# Mutations in an antibody Fv against a Thiomicrospira Hpt domain

The helical surface of this Hpt domain-containing protein from Thiomicrospira poses a mixed chemical problem. Leucine, isoleucine and phenylalanine side chains lie near histidines, amides and charges of both signs, so a binder has to cover nonpolar surface without leaving polar groups buried and unpaired. All structures and binding effects described here are predicted by computation, not measured.

Target sequence: MSQILDYDNLNMLKDVIGDDLKAILKSFNEITPQLIGQLAQAINQQNAPEVRHHAHTLKGSAANVGAIELPALCYELENMGQAGELKGAEAIFSQIQTSYANLASAVNDYINTEL

Starting Fv: VH: EVQLVQSGAEVKKPGASVKVSCKASGYTFTSYDLYWVRQAPGQGLEWIGEINFLLNFINFNEKFKSRATLTVDTSTSTAYLELSSLRSEDTAVYYCARDDWDPYWGQGTLVTVSS VL: DIQMTQSPSSLSASVGDRVTITCKASQNIRFDLAWFQQKPGKAPKGLIRSATGLASGVPSRFSGSGSGTDFTLTISSLQPEDFATYYCQQHQGFSITFGQGTKVEIK

The predicted pose of the binder on its target:
Amino acid sequence: MSQILDYDNLNMLKDVIGDDLKAILKSFNEITPQLIGQLAQAINQQNAPEVRHHAHTLKGSAANVGAIELPALCYELENMGQAGELKGAEAIFSQIQTSYANLASAVNDYINTEL
Amino acid sequence: EVQLVQSGAEVKKPGASVKVSCKASGYTFTSYDLYWVRQAPGQGLEWIGEINFLLNFINFNEKFKSRATLTVDTSTSTAYLELSSLRSEDTAVYYCARDDWDPYWGQGTLVTVSS
Amino acid sequence: DIQMTQSPSSLSASVGDRVTITCKASQNIRFDLAWFQQKPGKAPKGLIRSATGLASGVPSRFSGSGSGTDFTLTISSLQPEDFATYYCQQHQGFSITFGQGTKVEIK
Repeated sequence: MSQILDYDNLNMLKDVIGDDLKAILKSFNEITPQLIGQLAQAINQQNAPEVRHHAHTLKGSAANVGAIELPALCYELENMGQAGELKGAEAIFSQIQTSYANLASAVNDYINTEL
Repeated sequence: EVQLVQSGAEVKKPGASVKVSCKASGYTFTSYDLYWVRQAPGQGLEWIGEINFLLNFINFNEKFKSRATLTVDTSTSTAYLELSSLRSEDTAVYYCARDDWDPYWGQGTLVTVSS
Repeated sequence: DIQMTQSPSSLSASVGDRVTITCKASQNIRFDLAWFQQKPGKAPKGLIRSATGLASGVPSRFSGSGSGTDFTLTISSLQPEDFATYYCQQHQGFSITFGQGTKVEIK
């Protein structure tokens, strides 16, 4: 199973940006369900430009908090959206939902134990 | 029709400050992160900092952290870079860029620092 | 702090040549690498996103490969409009770093 969260990266970020990291991680878990909903809507509408956009946004946001698996899944959808070919997008989206559930839990645990 | 239009060239003396603007149009300003890059004559690209709208933070290259300020005016869709305590080595073209799959760049703003 | 090292810093090549430029990251950046082309007096132009993904309108003679720490930009058959400076860029987490650039010149 792919690594969900890069703890070495997060620990390094904690040393660099200090108190702001807790707020950033909380914001991530607060807004990401909305981003996932926007991605779902774009897939349902078969709107490839919006799939690319929302996948790119989620990829960047997840990478910012040290996620590993979720950005890789978002990269796949982003490429599908760029190419205009959404066959299989729903299967990847399902994996994104599972990956985020695991990530959200790991992020909350990190906040509670290290921040 | 995405456009990033930057303010005009500036000539400054050492010790002064400069404020470069980047006005965005053709898209929802706060839906994409925006970053600043500079390029000294004959040199490579150097990242200055970014505005992460989604996670609501501003991040800097450590080299510039004490002298650079990034601000936005969402009512005019305009980002600003202010660099204080200018030195001759700050002479460069300053770019804003919108992060996306196909990033859009401003046209650049030449800032010349000379006595 | 992630350093990006490009090789070579410059090269001379003829139209039709296969050109290879490498970029090495000081730590694992997975696939979070982009390639940009810049001509004198112009803003950079995106070529490759996420290590391998071609940007819109970029000719298929451009390709990217690699992951982790070692990445390559390849131009399969160099054209006159390809003489420029090429930069790699990483954007992992809260860090954006460029390589120092590779200037591709006419031989």

Numbering is sequential along each chain and follows no antibody scheme. Binder residues carry the prefix VH or VL, and unprefixed residues belong to the target. Each step is compared with the parent, the best design up to that point.

Initially, CDR-H2 and CDR-L3 cover the nonpolar region around I24, CDR-H1 meets H53, CDR-H3 faces R52 and E78, and CDR-L1 and CDR-L2 lie along the stretch from I68 to Y75.

## Step 1: VL R30Y

With VL R30Y in CDR-L1, the Fv is predicted to bind better, and it becomes the parent. The arginine rests against I68. Tyrosine keeps that contact and adds a hydrogen bond to D6 in a target loop, although VL F94 loses touch with I17. A phenol plausibly suits this spot because it offers a ring to the isoleucine and a hydroxyl to the aspartate.

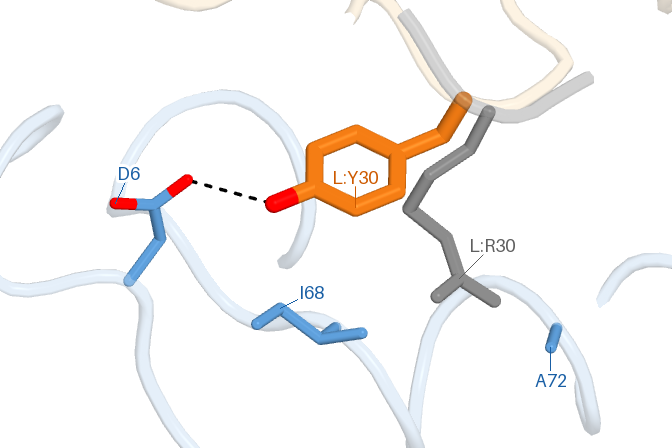
VL R30Y with the old side chain in gray, the new one in orange, and target D6, I68 and A72 in blue. Dashes in these pictures mark polar contacts in a single prediction; only those that persist from model to model count as bonds in the text.

## Step 2: VL T52S

The CDR-L2 mutation VL T52S leaves predicted binding about the same and is not retained. Threonine and serine both hydrogen-bond to Y75, which suggests that the methyl group distinguishing them contributes little.

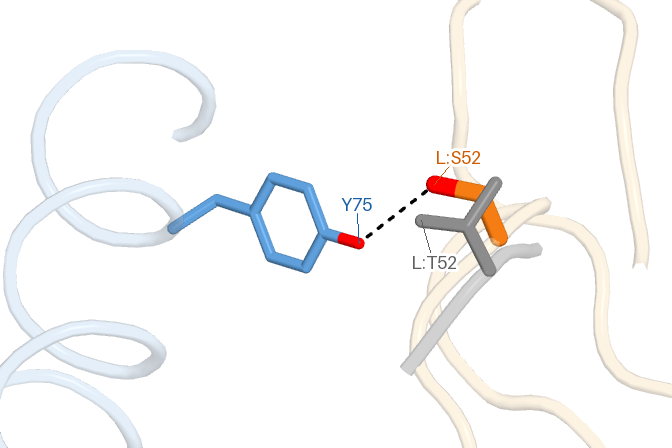
VL T52S beside target Y75.

## Step 3: VH F57M and VL R49K

Pairing VH F57M in CDR-H2 with the framework mutation VL R49K is inferior by the score, so the parent stands. Phenylalanine covers I17 and I24, whereas methionine contacts L13, I24 and N64. VL R49 only grazes H56 and Y75, and the lysine finds no stable partner.

Elsewhere, VH D99 gains a hydrogen bond to H56, but those from VL Y30 to D6 and VL S56 to Q82 disappear, as does the contact of VL F94 with I24. The cost cannot be assigned to either mutation alone.

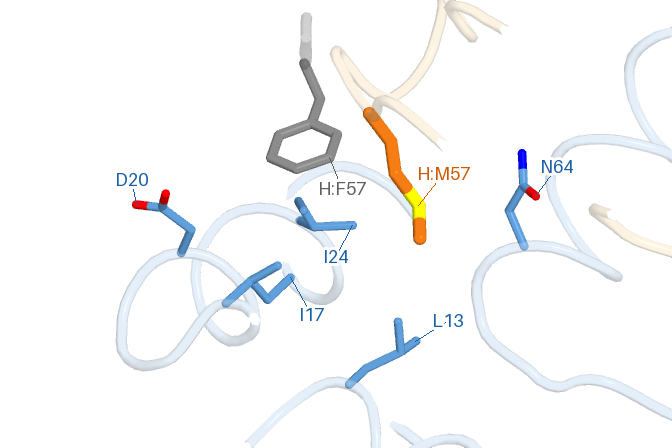
VH F57M among target L13, I17, D20, I24 and N64.

## Step 4: VH F57Y

The VH F57Y variant is predicted to bind worse and is set aside. Tyrosine stays on I24 and forms a hydrogen bond to N64, but gives up I17, which VL F94 now touches. The added hydroxyl may draw the ring away from a better fit across the two isoleucines.

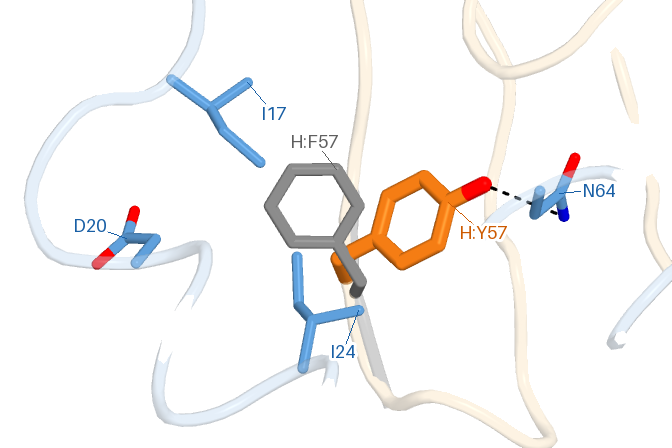
VH F57Y with target I17, D20, I24 and N64.

## Step 5: VL T52S and VL F94Y

Together, VL T52S and the CDR-L3 mutation VL F94Y are inferior by the score, and neither is kept. Serine again preserves the bond to Y75. VL F94 sits against L13, I24 and N64, with a backbone hydrogen bond to N64. Tyrosine keeps the packing and reaches I17, but that hydrogen bond is lost and VH F57 leaves I17. Since VL T52S alone is roughly neutral, the likelier cause is the new hydroxyl in largely nonpolar surroundings.

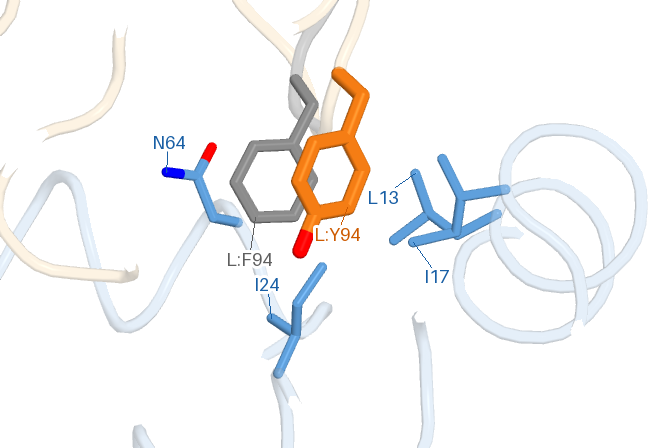
VL F94Y with target L13, I17, I24 and N64.

## Step 6: VL Y30G

VL Y30G yields a design predicted to bind worse, and the tyrosine stays. Glycine has no side chain with which to reach D6 or I68, and both contacts vanish. VH L55 picks up N64, while VH F57 loses I17 and VH D100 loses its salt bridge to R52. Removing the ring appears to unsettle contacts well beyond its own loop.

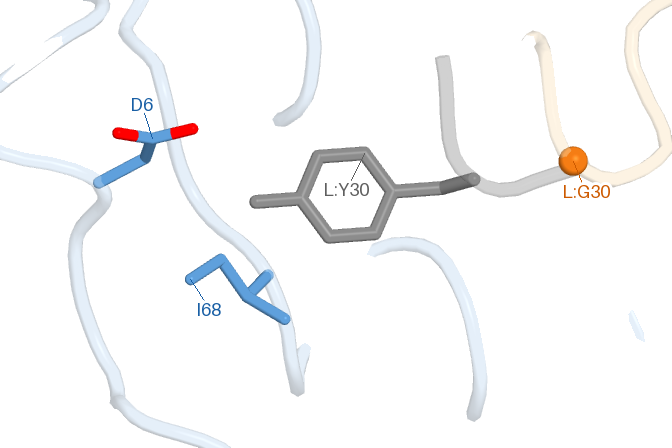
VL Y30G near target D6 and I68.

## Step 7: VH S31H and VH F57N

By the score, VH S31H in CDR-H1 combined with VH F57N is inferior, and the pair is dropped. The serine skims H53 and T57, and the histidine skims only H53. Asparagine retains I24 but not I17. A small amide is probably a poor cover for isoleucines, in line with the other replacements of VH F57, although the histidine may share the blame.

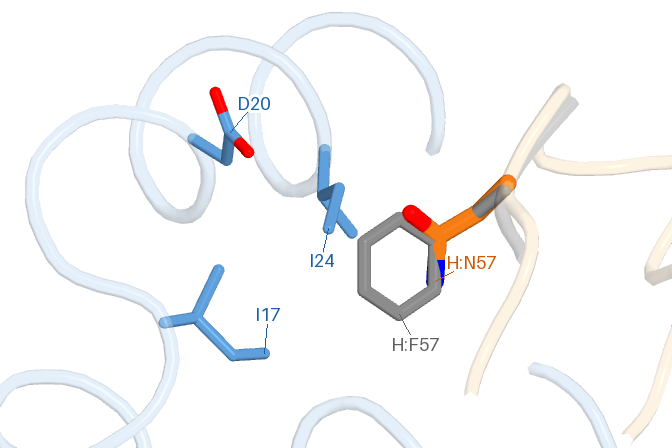
VH F57N alongside target I17, D20 and I24.

## Step 8: VH N52R

An Fv carrying VH N52R in CDR-H2 is predicted to bind far worse and is discarded. The asparagine makes only a glancing contact with N64. With arginine, the complex has no reliably predicted arrangement, so no new contacts can be described. One possibility is that a long, charged side chain does not fit here.

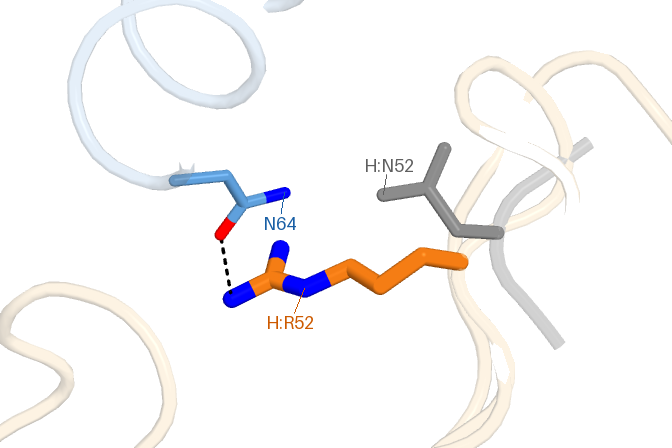
VH N52R with target N64.

## Step 9: VL Y30M

VL Y30M is inferior by the score and leaves the parent in place. Methionine holds neither the hydrogen bond to D6 nor the packing against I68. VL D32 gains a salt bridge to K59, and Q82 trades its hydrogen bond with VL S56 for a backbone hydrogen bond with VL L54. Hydrophobic character alone seems insufficient to replace the tyrosine.

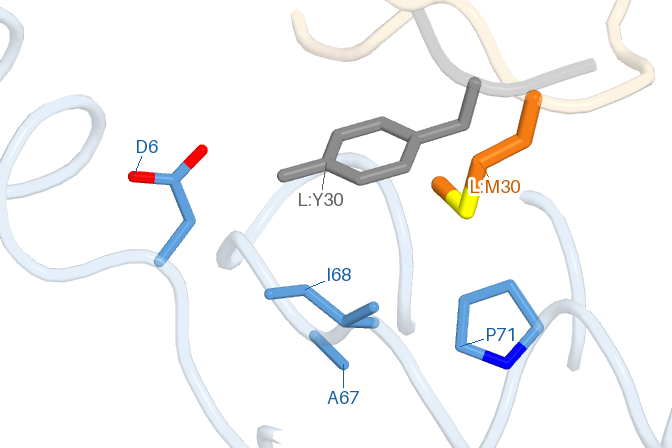
VL Y30M amid target D6, A67, I68 and P71.

## Step 10: VH W101R

With VH W101R in CDR-H3, the design is predicted to bind worse and is not carried forward. Tryptophan spreads across R52, Y75, E78 and Q82, whereas arginine merely brushes R52 and H56. The VH D100 salt bridge to R52 breaks, and VH F57 loses I17. Both the reduced packing and a positive charge close to R52 may contribute.

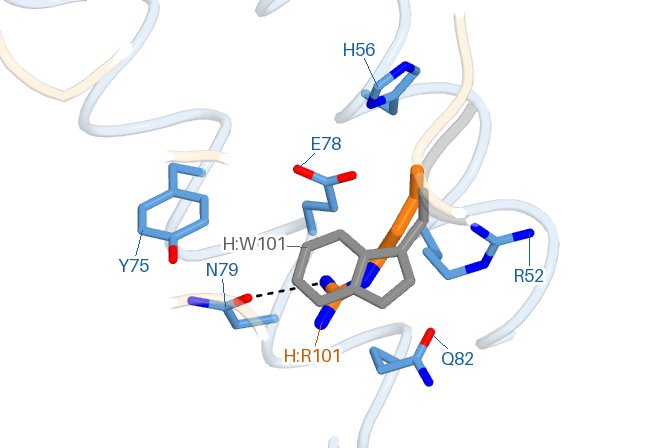
VH W101R with target R52, H56, Y75, E78, N79 and Q82.

## Step 11: VH W101E and VL F31N

VH W101E together with VL F31N in CDR-L1 is about level by the score, so the parent is unchanged. In place of the tryptophan's broad packing, glutamate lies against R52, forms a salt bridge with it and hydrogen-bonds to H53. VL F31 covers K59, P71, A72 and Y75, while asparagine keeps Y75 and hydrogen-bonds to K59 and E78.

The Fv also shifts on the target. VH L55 gains N64, and VL Y30 gains A72 and Y75 but loses its bond to D6. VH Y32 no longer packs against H53, and VH D100 loses its salt bridge. Gains and losses apparently offset each other.

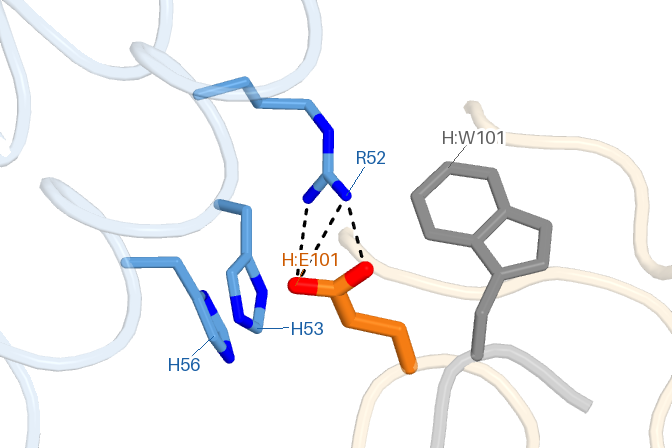
VH W101E with target R52, H53 and H56, the old binder superposed on the new pose.

## Step 12: VH N52R and VL S56A

The double mutant of VH N52R and VL S56A, the latter in CDR-L2, is predicted to bind far worse and is rejected. In the parent, VH N52 lightly touches N64 and VL S56 hydrogen-bonds to Q82. The mutant cannot be placed on the target with confidence. VH N52R does this on its own, so the effect of the alanine remains unknown.

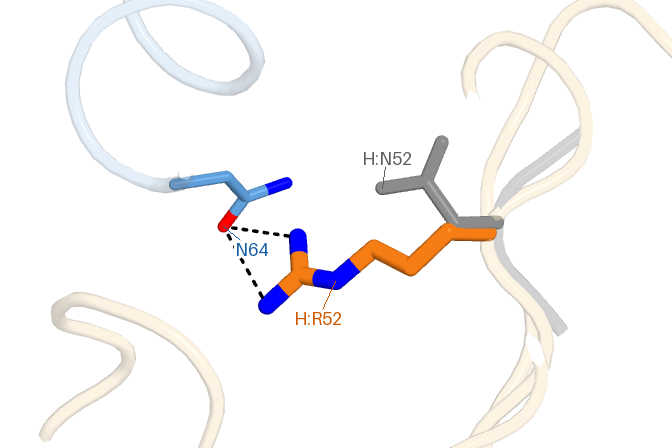
VH N52R shown near target N64.

## Step 13: VH N59M and VH W101T

Combining VH N59M in CDR-H2 with VH W101T is superior by the score, and both pass into the parent. Where asparagine scarcely reaches I17, methionine packs against it, a reasonable match of nonpolar side chains. Threonine keeps only R52 from the tryptophan's contacts. VH L54 also loses L35, and VL S56 loses its bond to Q82.

The gain could come from better coverage of I17, from a small polar residue suiting the charged surface around R52, or from both. Neither mutation is tested alone.

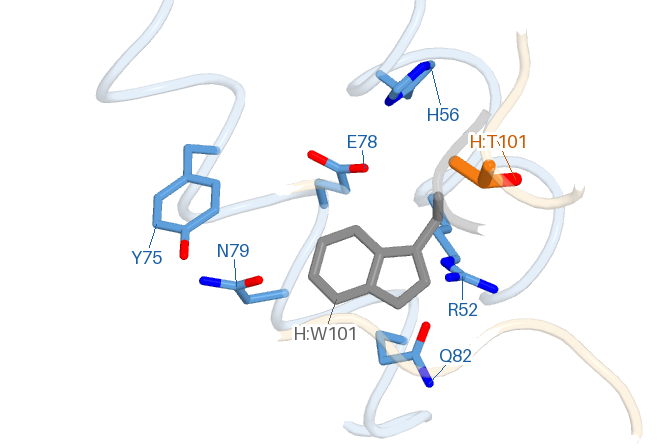
VH W101T facing target R52, H56, Y75, E78, N79 and Q82.

## Step 14: VL G53F

VL G53F in CDR-L2 is predicted to bind about as well as the parent and is not adopted. Glycine makes no lasting contact, while phenylalanine lies against N79 and Q82. A nonpolar ring probably gains little by covering amides that can otherwise hydrogen-bond to water.

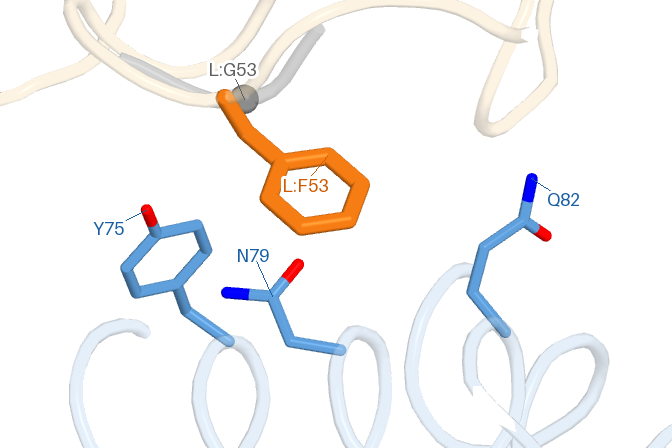
VL G53F with target Y75, N79 and Q82, the old binder overlaid on the new pose.

## Step 15: VH T101F and VL F31N

The pair VH T101F and VL F31N is far inferior by the score and goes no further. Phenylalanine extends the threonine's contact with R52 to H53 and H56. Asparagine again bonds to K59 and E78 and keeps Y75, but gives up P71 and A72, and VL S50 loses its hydrogen bond to K59.

VL F31N also appears in the neutral pair of step 11, so its effect may depend on context, or the new ring may sit poorly among polar residues. The contacts do not explain the size of the drop.

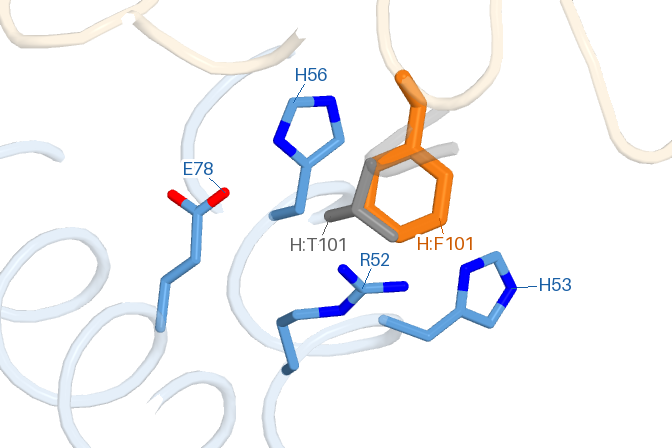
VH T101F among target R52, H53, H56 and E78.

## Step 16: VL G93L

With VL G93L in CDR-L3, the Fv is predicted to bind far better and takes over as the parent. Glycine only grazes N64, whereas leucine packs against N9. Hydrogen bonds also form from VL Q27 to N9 and from VL S56 to Q82. Leucine plausibly fills vacant space beside the target's first helix, and replacing a flexible glycine may also steady the loop.

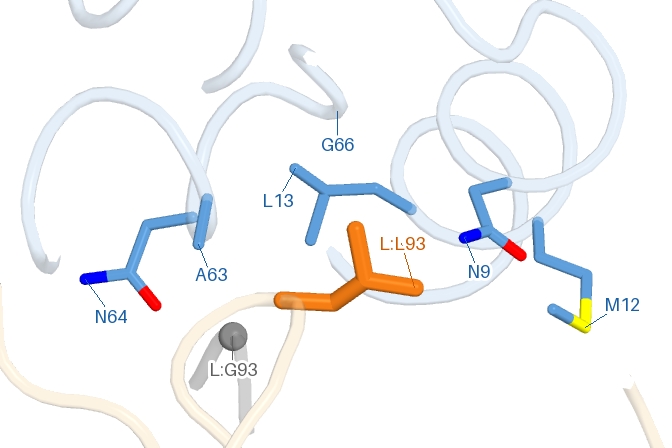
VL G93L with target N9, M12, L13, A63, N64 and G66.

## Step 17: VH D100I

The CDR-H3 mutation VH D100I is inferior by the score, and the aspartate is retained. Its salt bridge to R52 gives way to an isoleucine with no persistent contact. Neighbouring VH T101 loses its packing against R52 and the hydrogen bonds to R52 and E78 that it makes in this parent. VH D102 takes up a salt bridge to R52 and VH D99 packs against H56, but VL R49 now brings a like charge close to R52. The aspartate appears to organize this polar network.

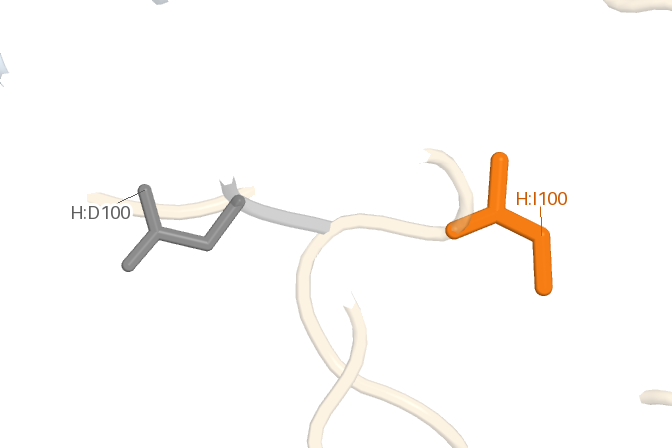
VH D100I with the old binder superposed on the new pose and no target residue near enough to draw.

## Step 18: VL Y30R

The revertant VL Y30R is predicted to bind worse and is not kept. Arginine still touches I68 but lacks the hydrogen bond to D6, despite its complementary charge. Hydrogen bonds from VH D99 to H56 and VH T101 to R52 are lost, along with the VH D100 salt bridge. New contacts of VH D100 with H53, VH T101 with H56 and VL S50 with Y75 apparently do not compensate. The preference seen in step 1 thus persists in this background.

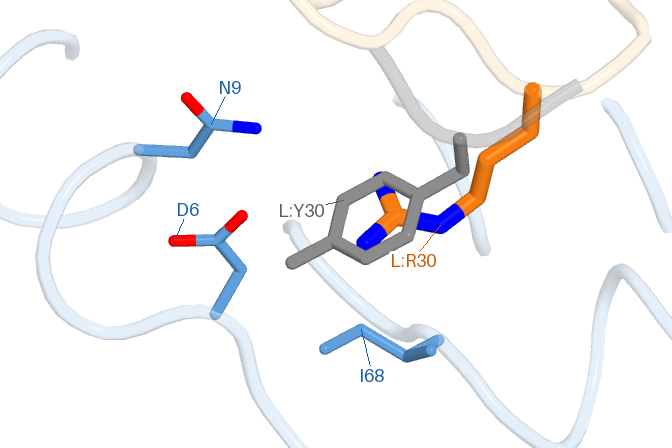
VL Y30R beside target D6, N9 and I68.

## The design with VH N59M, VH W101T, VL R30Y and VL G93L

The best design overall is the one from step 16. It is predicted to bind far better than the starting Fv, and its interface is modelled with confidence.

Final Fv: VH: EVQLVQSGAEVKKPGASVKVSCKASGYTFTSYDLYWVRQAPGQGLEWIGEINFLLNFIMFNEKFKSRATLTVDTSTSTAYLELSSLRSEDTAVYYCARDDTDPYWGQGTLVTVSS VL: DIQMTQSPSSLSASVGDRVTITCKASQNIYFDLAWFQQKPGKAPKGLIRSATGLASGVPSRFSGSGSGTDFTLTISSLQPEDFATYYCQQHQLFSITFGQGTKVEIK

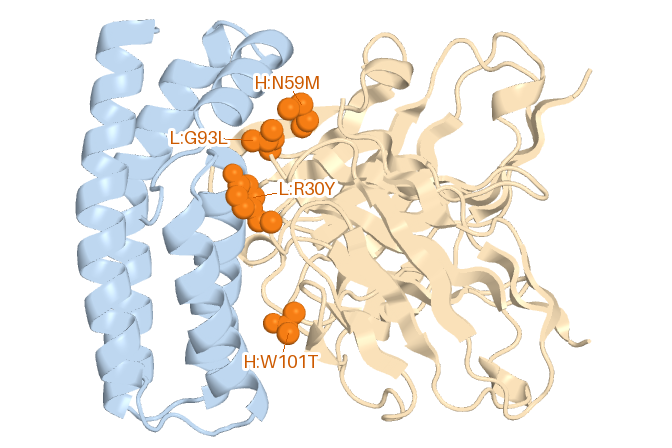
The final complex, with the target in pale blue, the binder in pale orange and side chains that differ from the start as orange spheres.

## What this target wants from a binder

Over L13, V16, I17, I24, F28 and I31, the predictions favor nonpolar side chains. Phenylalanines at VH 57 and VL 94 cover this region together with VH L54, L55 and M59. Nearby, leucine is strongly preferred to glycine at VL 93, against N9. At VL 30, tyrosine serves both D6 and I68 and outperforms arginine, methionine and glycine, while VL F31 covers P71, A72 and Y75.

Around R52, K59 and E78, the predictions favor polar partners. VH D100 supplies a salt bridge to R52, VL S50 a hydrogen bond to K59, and VH T101 hydrogen bonds to R52 and E78, although the benefit of that threonine is seen only together with VH M59.

The predictions argue most clearly against arginine at VH 52 and the combination of VH T101F with VL F31N. They also disfavor arginine at VH 101, isoleucine in place of VH D100, and a hydroxyl on the ring of VH F57 or, probably, VL F94. Added contact is not enough in itself, since a ring laid over N79 and Q82 brings no predicted gain.